# Reshaping a minibinder against an EF-Tu-like domain

The target is a protein containing a translation elongation factor EF-Tu-like domain, and the sequence used here may represent just one domain of it. The binding site spans several β-strands and their neighbouring loops, which offer hydrophobic side chains, charged groups and exposed backbone.

Target sequence: MAKTKEAEKLVGKVTHFFSNIDVAVINLSGSLKEGDEIRIMGGENTDFNQTVDSMQVDHKEVKSAKKGDEVGLKVKEKVREGYNVYKI

The starting binder, a 67-residue miniprotein: SLDEILEELKKKYSNVKAENIMIIKEDGKYWLLTSKDKNSSFALTRFDTEEEAVEEFEKVLKELEEQ

Here is the predicted structure of the unmutated complex.
């Protein structure tokens, strides 16, 4: 099966995980927009997709976040520092 | 204590959905996390001191009350 690397662009890396509330801290190296689908991959067994429903910067709802921003995303699977986040 | 301070602030701003705002002490930092909904992304700000985190926590509550 051919891998479509051009369709998945690295947009961030997990820098912290709050396991009690299932929130991943993602340091962005690319842009994200409300409604984007992302893929989070790392470790031996973690590879899943989810939608970015809404984002906040400076405690205000924003439609996009950009390189250099840190966003907290509630994730449906456990993640660890160093995991990669791709925009699909 | 921090928990008592945050609880008093949440009572002061009781018309705000306080469950969408929290301070977590972790990695030697104070993390202020806020979100619109429980299922939404969180805005994050890190502080070196409790005082800084509490100050911003209250500012966010005031901003949310004004919406």
């Amino acid at each position: 099966m051919a891998k479509t690397k051009e369709a998945e662009k690295l947009v961030g890396k997990v820098t912290h995980f709050f396991s009690n509330i299932d929130v991943a801290v993602i340091n962005l190296s690319g842009s994200l927009k409300e409604g984007d689908e992302i893929r989070i991959m790392g470790g031996e067994n973690t590879d899943f997709n989810q939608t970015v429903d809404s984002m906040q910067v400076d405690h205000k709802e924003v439609k996009s976040a950009k390189k250099g921003d840190e966003v907290g995303l509630k994730v449906k699977e456990k993640v660890r520092e160093g995991y990669n986040v791709y925009k699909i | 204590s921090l928990d008592e301070i945050l609880e008093e602030l949440k009572k002061k701003y009781s018309n705000v959905k306080a469950e969408n705002i929290m301070i977590i002490k972790e990695d030697g930092k104070y993390w202020l996390l806020t979100s619109k909904d429980k299922n939404s992304s969180f805005a994050l700000t890190r502080f070196d001191t409790e005082e800084e985190a509490v100050e911003e926590f209250e500012k966010v509550l005031k901003e949310l009350e004004e919406q």

The binder's first two strands cover target H16 and F18, while its third runs alongside target G72. All structures and binding effects described here come from computation, and none has been measured. Each step makes one or more replacements in the working design, the best binder found up to that point.

## 1. What does L44T do to a hydrophobic contact?

L44, on the binder's third strand, rests against target V25, V71 and G72. With threonine there, the design ranks about the same, so leucine stays. T44 reaches only V25, which suggests that the rest of leucine's packing is dispensable.

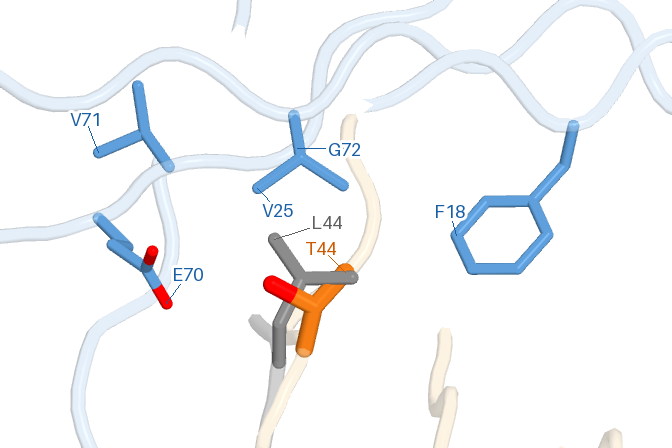
L44T near target F18, V25, E70, V71 and G72, with the old side chain gray, the new one orange and target residues blue. Throughout, dashed lines are the polar contacts of just the one model drawn; the text counts only contacts that most of the models share.

## 2. How does F42E affect the third strand?

Binder F42 packs against target V23 and G72, and its backbone hydrogen-bonds to that of G72. Glutamate is predicted to diminish binding sharply and is not kept. No reliable bound arrangement emerges, plausibly because a charged group is costly to bury where the ring sat.

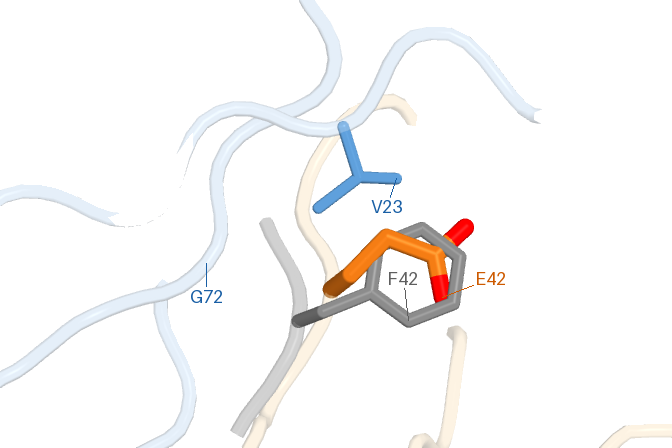
F42E beside target V23 and G72.

## 3. What happens with D27T+V60L?

Binder D27, in a loop, hydrogen-bonds to target H16, while V60, on the binder's second helix, touches target H59. The pair ranks lower and is dropped. The binder's placement becomes uncertain, so contacts cannot show which replacement is responsible.

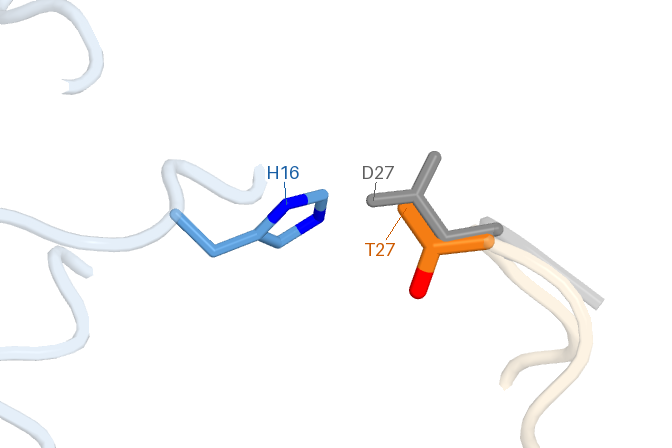
D27T next to target H16.

## 4. What comes of trading charges for hydrophobic groups in E26W+R46L?

E26, on the binder's first strand, hydrogen-bonds to target H16 and lies against both H16 and F18. Binder R46, on the third strand, forms a salt bridge with target E70. The variant comes out far behind in the prediction and is set aside. It has no dependable pose, and either lost polar contacts or added bulk could be the cause.

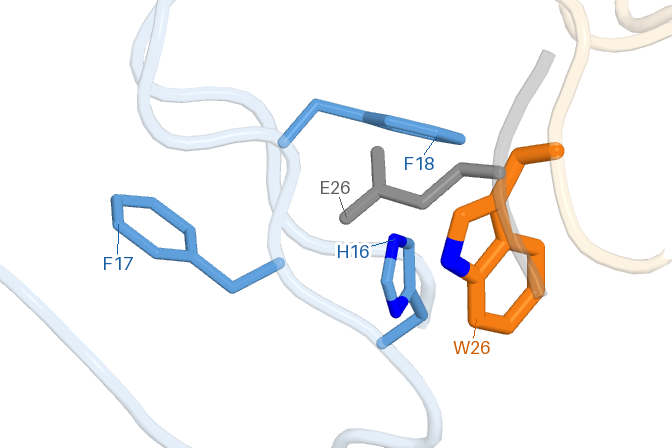
E26W alongside target H16, F17 and F18.

## 5. How do the larger side chains of A43F+V60I fare?

Binder A43, on the third strand, nestles against target Q56 and H59, and binder V60 meets the same histidine. Enlarging both is expected to reduce affinity, so neither replacement is kept. The complex cannot be modelled with confidence, leaving crowding by the phenyl ring as only a guess.

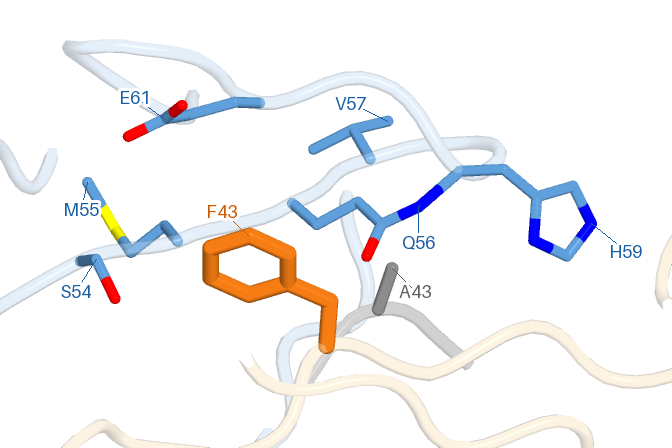
A43F by the target loop, including Q56, V57, H59 and E61.

## 6. What difference does a hydroxyl make in A43S?

Serine adds a hydroxyl to the binder alanine that touches target Q56 and H59. This is predicted to boost binding greatly, and A43S enters the working design.

S43 packs against target Q56 and V57 and hydrogen-bonds to the backbone of D58 and H59. Nearby, binder S40 gains a backbone hydrogen bond with target K74, although binder K36 loses its salt bridge to target E61. Serine is probably small enough to fit against the loop while satisfying backbone groups that a methyl cannot.

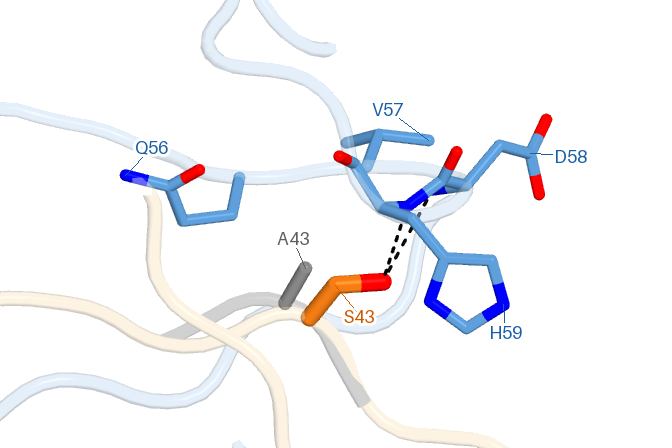
A43S with target Q56, V57, D58 and H59.

## 7. Where does F42E+R46Y land?

Binder F42 now contacts target V23 and still pairs with the G72 backbone, while binder R46 bridges to target E70. Replacing both ranks far lower, and the variant is discarded. No trustworthy pose results. Given step 2, the glutamate could explain this alone, so the tyrosine's effect is unknown.

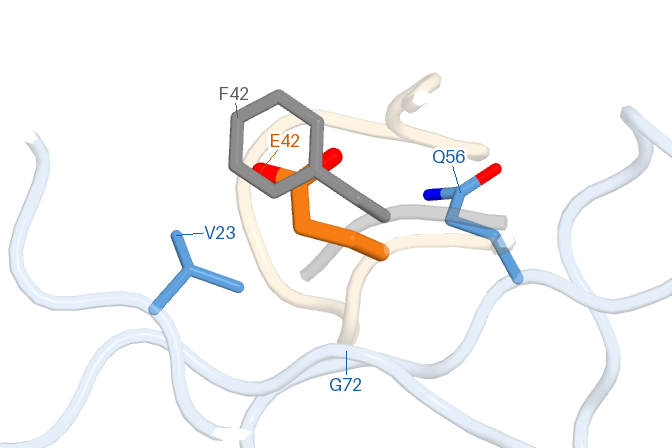
F42E near target V23, Q56 and G72, with the variant laid onto the earlier design's pose.

## 8. How does the target loop respond to S41M?

S41, on the binder's third strand, hydrogen-bonds to target S54 and Q56 and to the backbone of S54 and M55. Methionine is expected to reduce affinity substantially, so serine remains.

M41 reaches target L32, V52, M55, V71 and L73, and its backbone pairs with S54 and Q56. However, the hydroxyl is gone, as are the hydrogen bonds from binder K36, S40 and E56 to target Q56, K74 and H59, respectively. The extra packing seems not to repay the disturbance to these polar contacts.

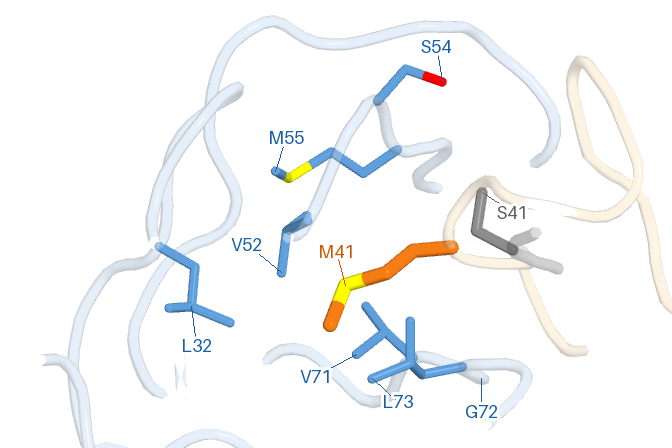
S41M among target L32, V52, S54, M55, V71 and L73.

## 9. What follows from T34F+K36Q?

Binder T34, on the second strand, hydrogen-bonds to target H59, and binder loop residue K36 makes a backbone hydrogen bond with target Q56. Predicted binding is essentially unchanged, and the pair is not adopted. F34 leans on H59, Q36 only grazes the target loop, and binder S43 loses its bond to target D58. The ring's packing may offset the missing hydrogen bonds.

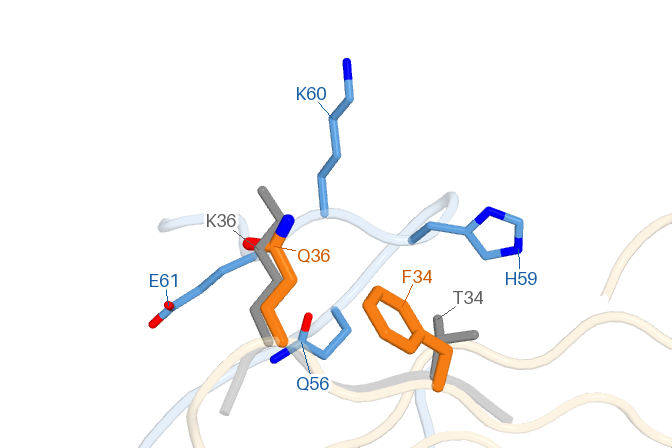
T34F+K36Q near target Q56, H59, K60 and E61.

## 10. What is the effect of F42V+E56K?

Binder F42 sits on target V23, and E56, on the binder's second helix, hydrogen-bonds to target H59. The combination comes out far behind in the prediction and goes no further.

V42 preserves the backbone pairing and touches target V23, G72 and K74, while K56 forms a salt bridge with target D58. Yet binder S40 and S41 both lose hydrogen bonding to target S54. A shift along the loop may be the cost, though neither replacement can be singled out.

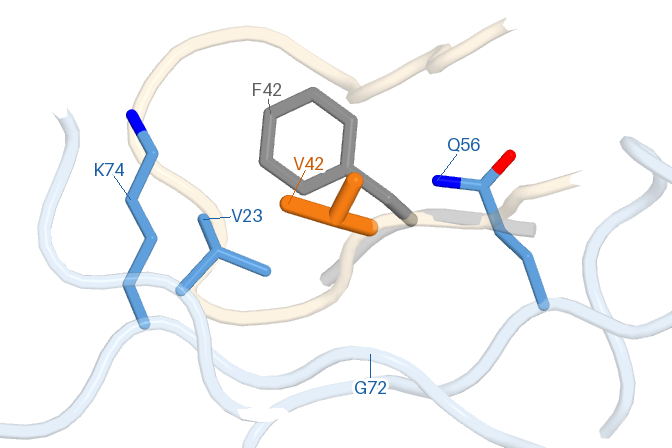
F42V with target V23, Q56, G72 and K74.

## 11. Does removing a side chain in N39G matter?

Binder loop residue N39 only brushes target K74. The glycine variant ranks about level, so the working design stays as it is. G39 is similarly peripheral, and new hydrogen bonds from binder S35 and S41 to target Q56 bring no evident benefit.

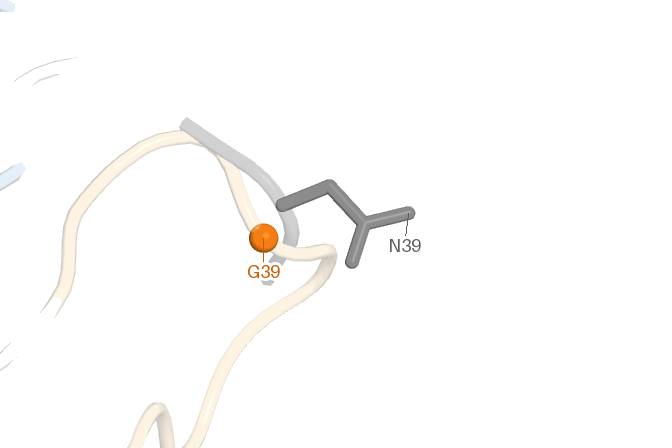
N39G, with no target residue close enough to be drawn.

## 12. How does K36G+K38D play out in the same loop?

Binder K36 has its backbone hydrogen bond with target Q56, and binder K38 lies just within reach of target D53. The pair is predicted to diminish binding severely and is rejected. With no reliable pose, the reason is speculative: glycine may loosen the loop, or a more negative loop may suit the acidic target surface poorly.

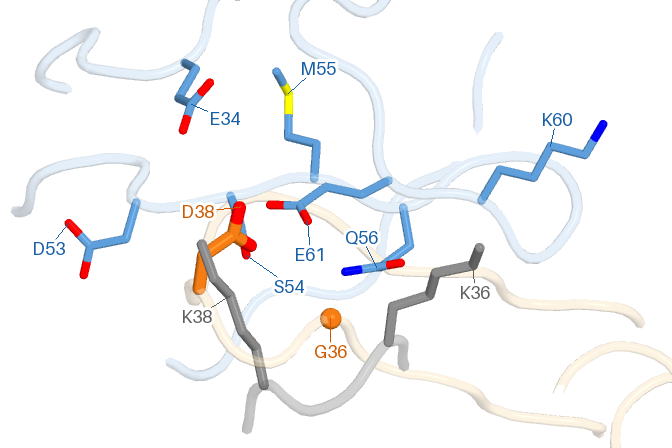
K36G+K38D laid onto the earlier design's pose, near target D53, Q56, K60 and E61.

## 13. What does S40K+V44's neighbourhood look like after S40K+L44V?

Binder loop residue S40 hydrogen-bonds to target S54 and pairs with the K74 backbone. Binder L44 now touches target V25, E70, V71 and G72. Together the replacements are expected to enhance affinity, and both join A43S in the working design.

K40 retains the backbone pairing and lies along target D53 and S54, while V44 contacts only target V25. Lysine's length and positive charge may suit the area around D53, and valine generally favors strands, but neither replacement is tested alone.

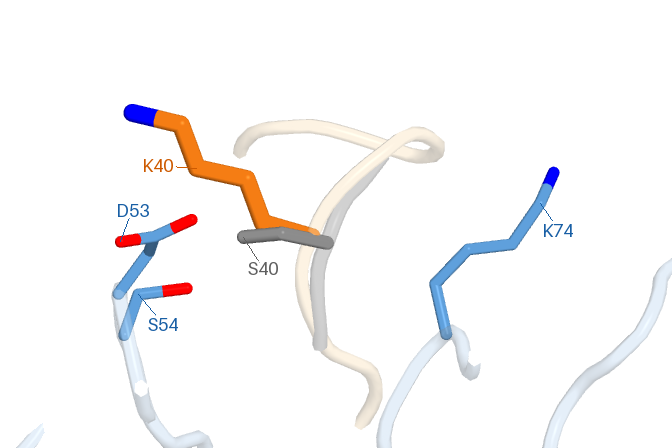
S40K beside target D53, S54 and K74.

## 14. What do the charges of S41E+E56R bring?

Binder S41 hydrogen-bonds to target S54, M55 and Q56, and binder E56 to target H59. This variant ranks much lower and is not retained. E41 still bonds to S54 but no longer to M55 or Q56, and it sits near the like-charged target E61. R56 forms a salt bridge with target D58. Repulsion and lost hydrogen bonds are plausible causes, though either replacement could contribute.

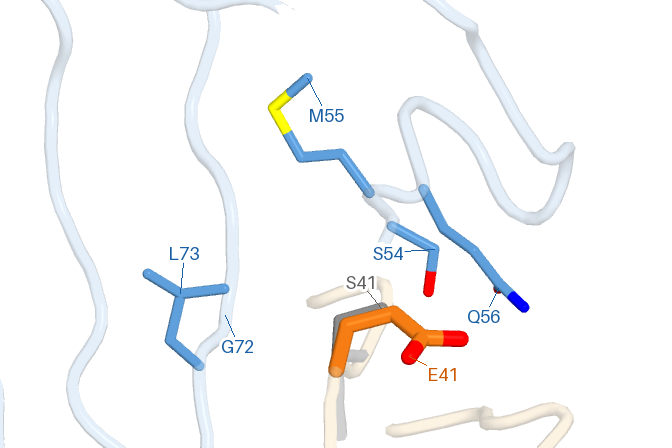
S41E among target S54, M55, Q56, G72 and L73.

## 15. How does lysine compare with arginine in R46K?

Binder R46 makes the salt bridge with target E70. Lysine leaves predicted binding about where it was, and arginine stays. K46 has no persistent target contact, which suggests that this salt bridge contributes little.

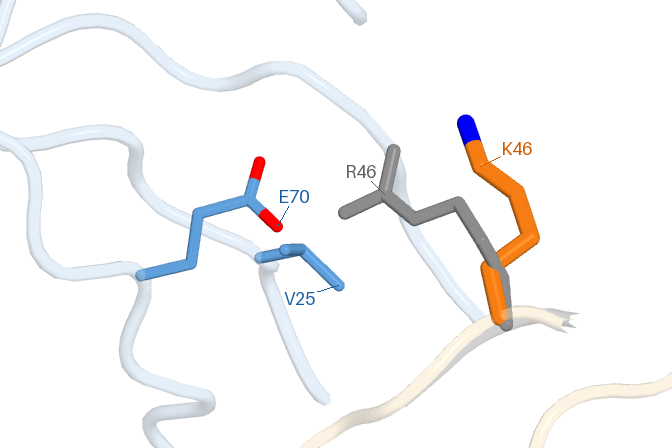
R46K near target V25 and E70.

## 16. What if neighbouring charges swap places in D37K+K38D?

In the binder's loop, D37 has no lasting target contact and K38 merely skims target K74. The swap comes out roughly even in the prediction and is not carried forward. Neither new residue engages the target steadily. Binder K40 gains a salt bridge with target D53, perhaps balancing contacts lost at target S54.

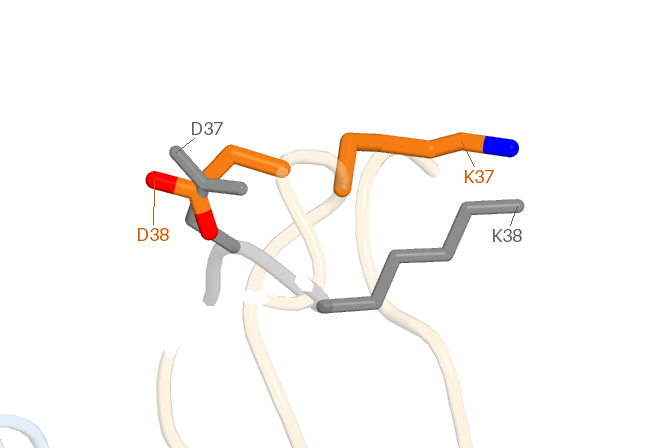
D37K+K38D with the old binder laid onto the new pose and no target residue near enough to draw.

## 17. What does E26W do alone?

Binder E26 still hydrogen-bonds to target H16 and packs against H16 and F18. Tryptophan is predicted to diminish binding, so glutamate remains. W26 holds on to H16 but not F18, and neighbouring binder D27 loses its contacts with H16. The bulky ring probably disturbs the fit around this histidine.

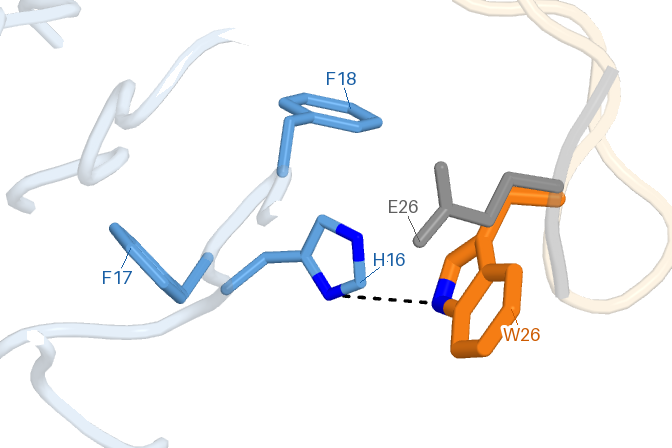
E26W with target H16, F17 and F18.

## 18. Does an extra carbon register in V60I?

Binder V60 rests on target H59. Isoleucine ranks about the same and is not adopted. I60 keeps that contact, while the distant hydrogen bond from binder E26 to target H16 disappears for no obvious reason. This tolerance points to A43F as the likelier problem in step 5, although the working design has since changed.

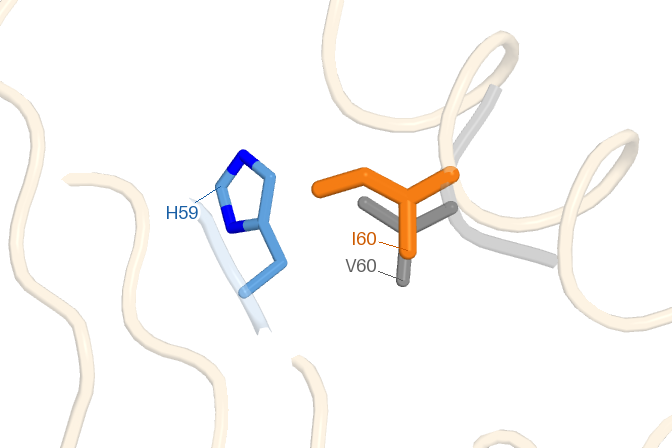
V60I against target H59.

## 19. What results from S41G?

Glycine removes the side chain of binder S41, which hydrogen-bonds to target S54, M55 and Q56. It is expected to reduce affinity, and serine is kept. G41 makes only a backbone hydrogen bond with S54, and binder K40 loses its packing against target D53. Alongside steps 8 and 14, this suggests that the position needs both serine's small size and its hydroxyl.

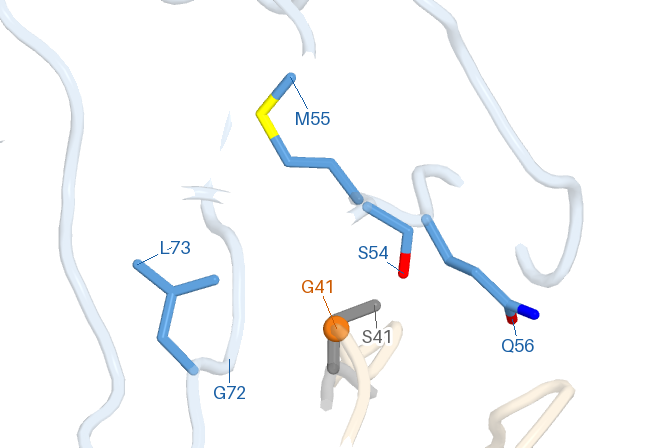
S41G near target S54, M55, Q56, G72 and L73.

## The final design

The best design is A43S+S40K+L44V, which ranks far higher than the start and has a confidently predicted interface.

Final sequence: SLDEILEELKKKYSNVKAENIMIIKEDGKYWLLTSKDKNKSFSVTRFDTEEEAVEEFEKVLKELEEQ

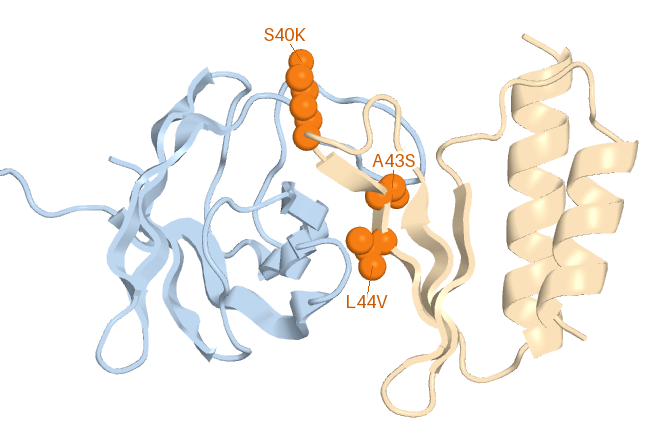
The final complex, with the target pale blue, the binder pale orange and side chains that differ from the start as orange spheres.

## What this target wants from a binder

The predictions favor an interface built around binder positions 40 to 44. Serines at 41 and 43 hydrogen-bond to the target loop from S54 to H59, and A43S is the only replacement to rank higher on its own. Between them, phenylalanine at 42 covers target V23, while the backbone at 40 and 42 pairs with target K74 and G72. Lysine at 40 and valine at 44 are favored as a pair.

Around this core, binder I24, E26, D27, W31 and L33 cover the target's H16 and F18 patch, and binder L32, T34, E56 and V60 surround target H59. The predictions tolerate some variation at the binder's edges, including N39G, R46K and V60I.

They disfavor methionine or glycine at binder position 41, glutamate at 42 and tryptophan at 26. Glutamate at 41, valine at 42, phenylalanine at 43, glycine at 36 and a positive charge at 56 also warrant caution, though each appears only in a pair. Against this target's loop, the predictions prefer small, well-placed hydroxyl groups to added bulk.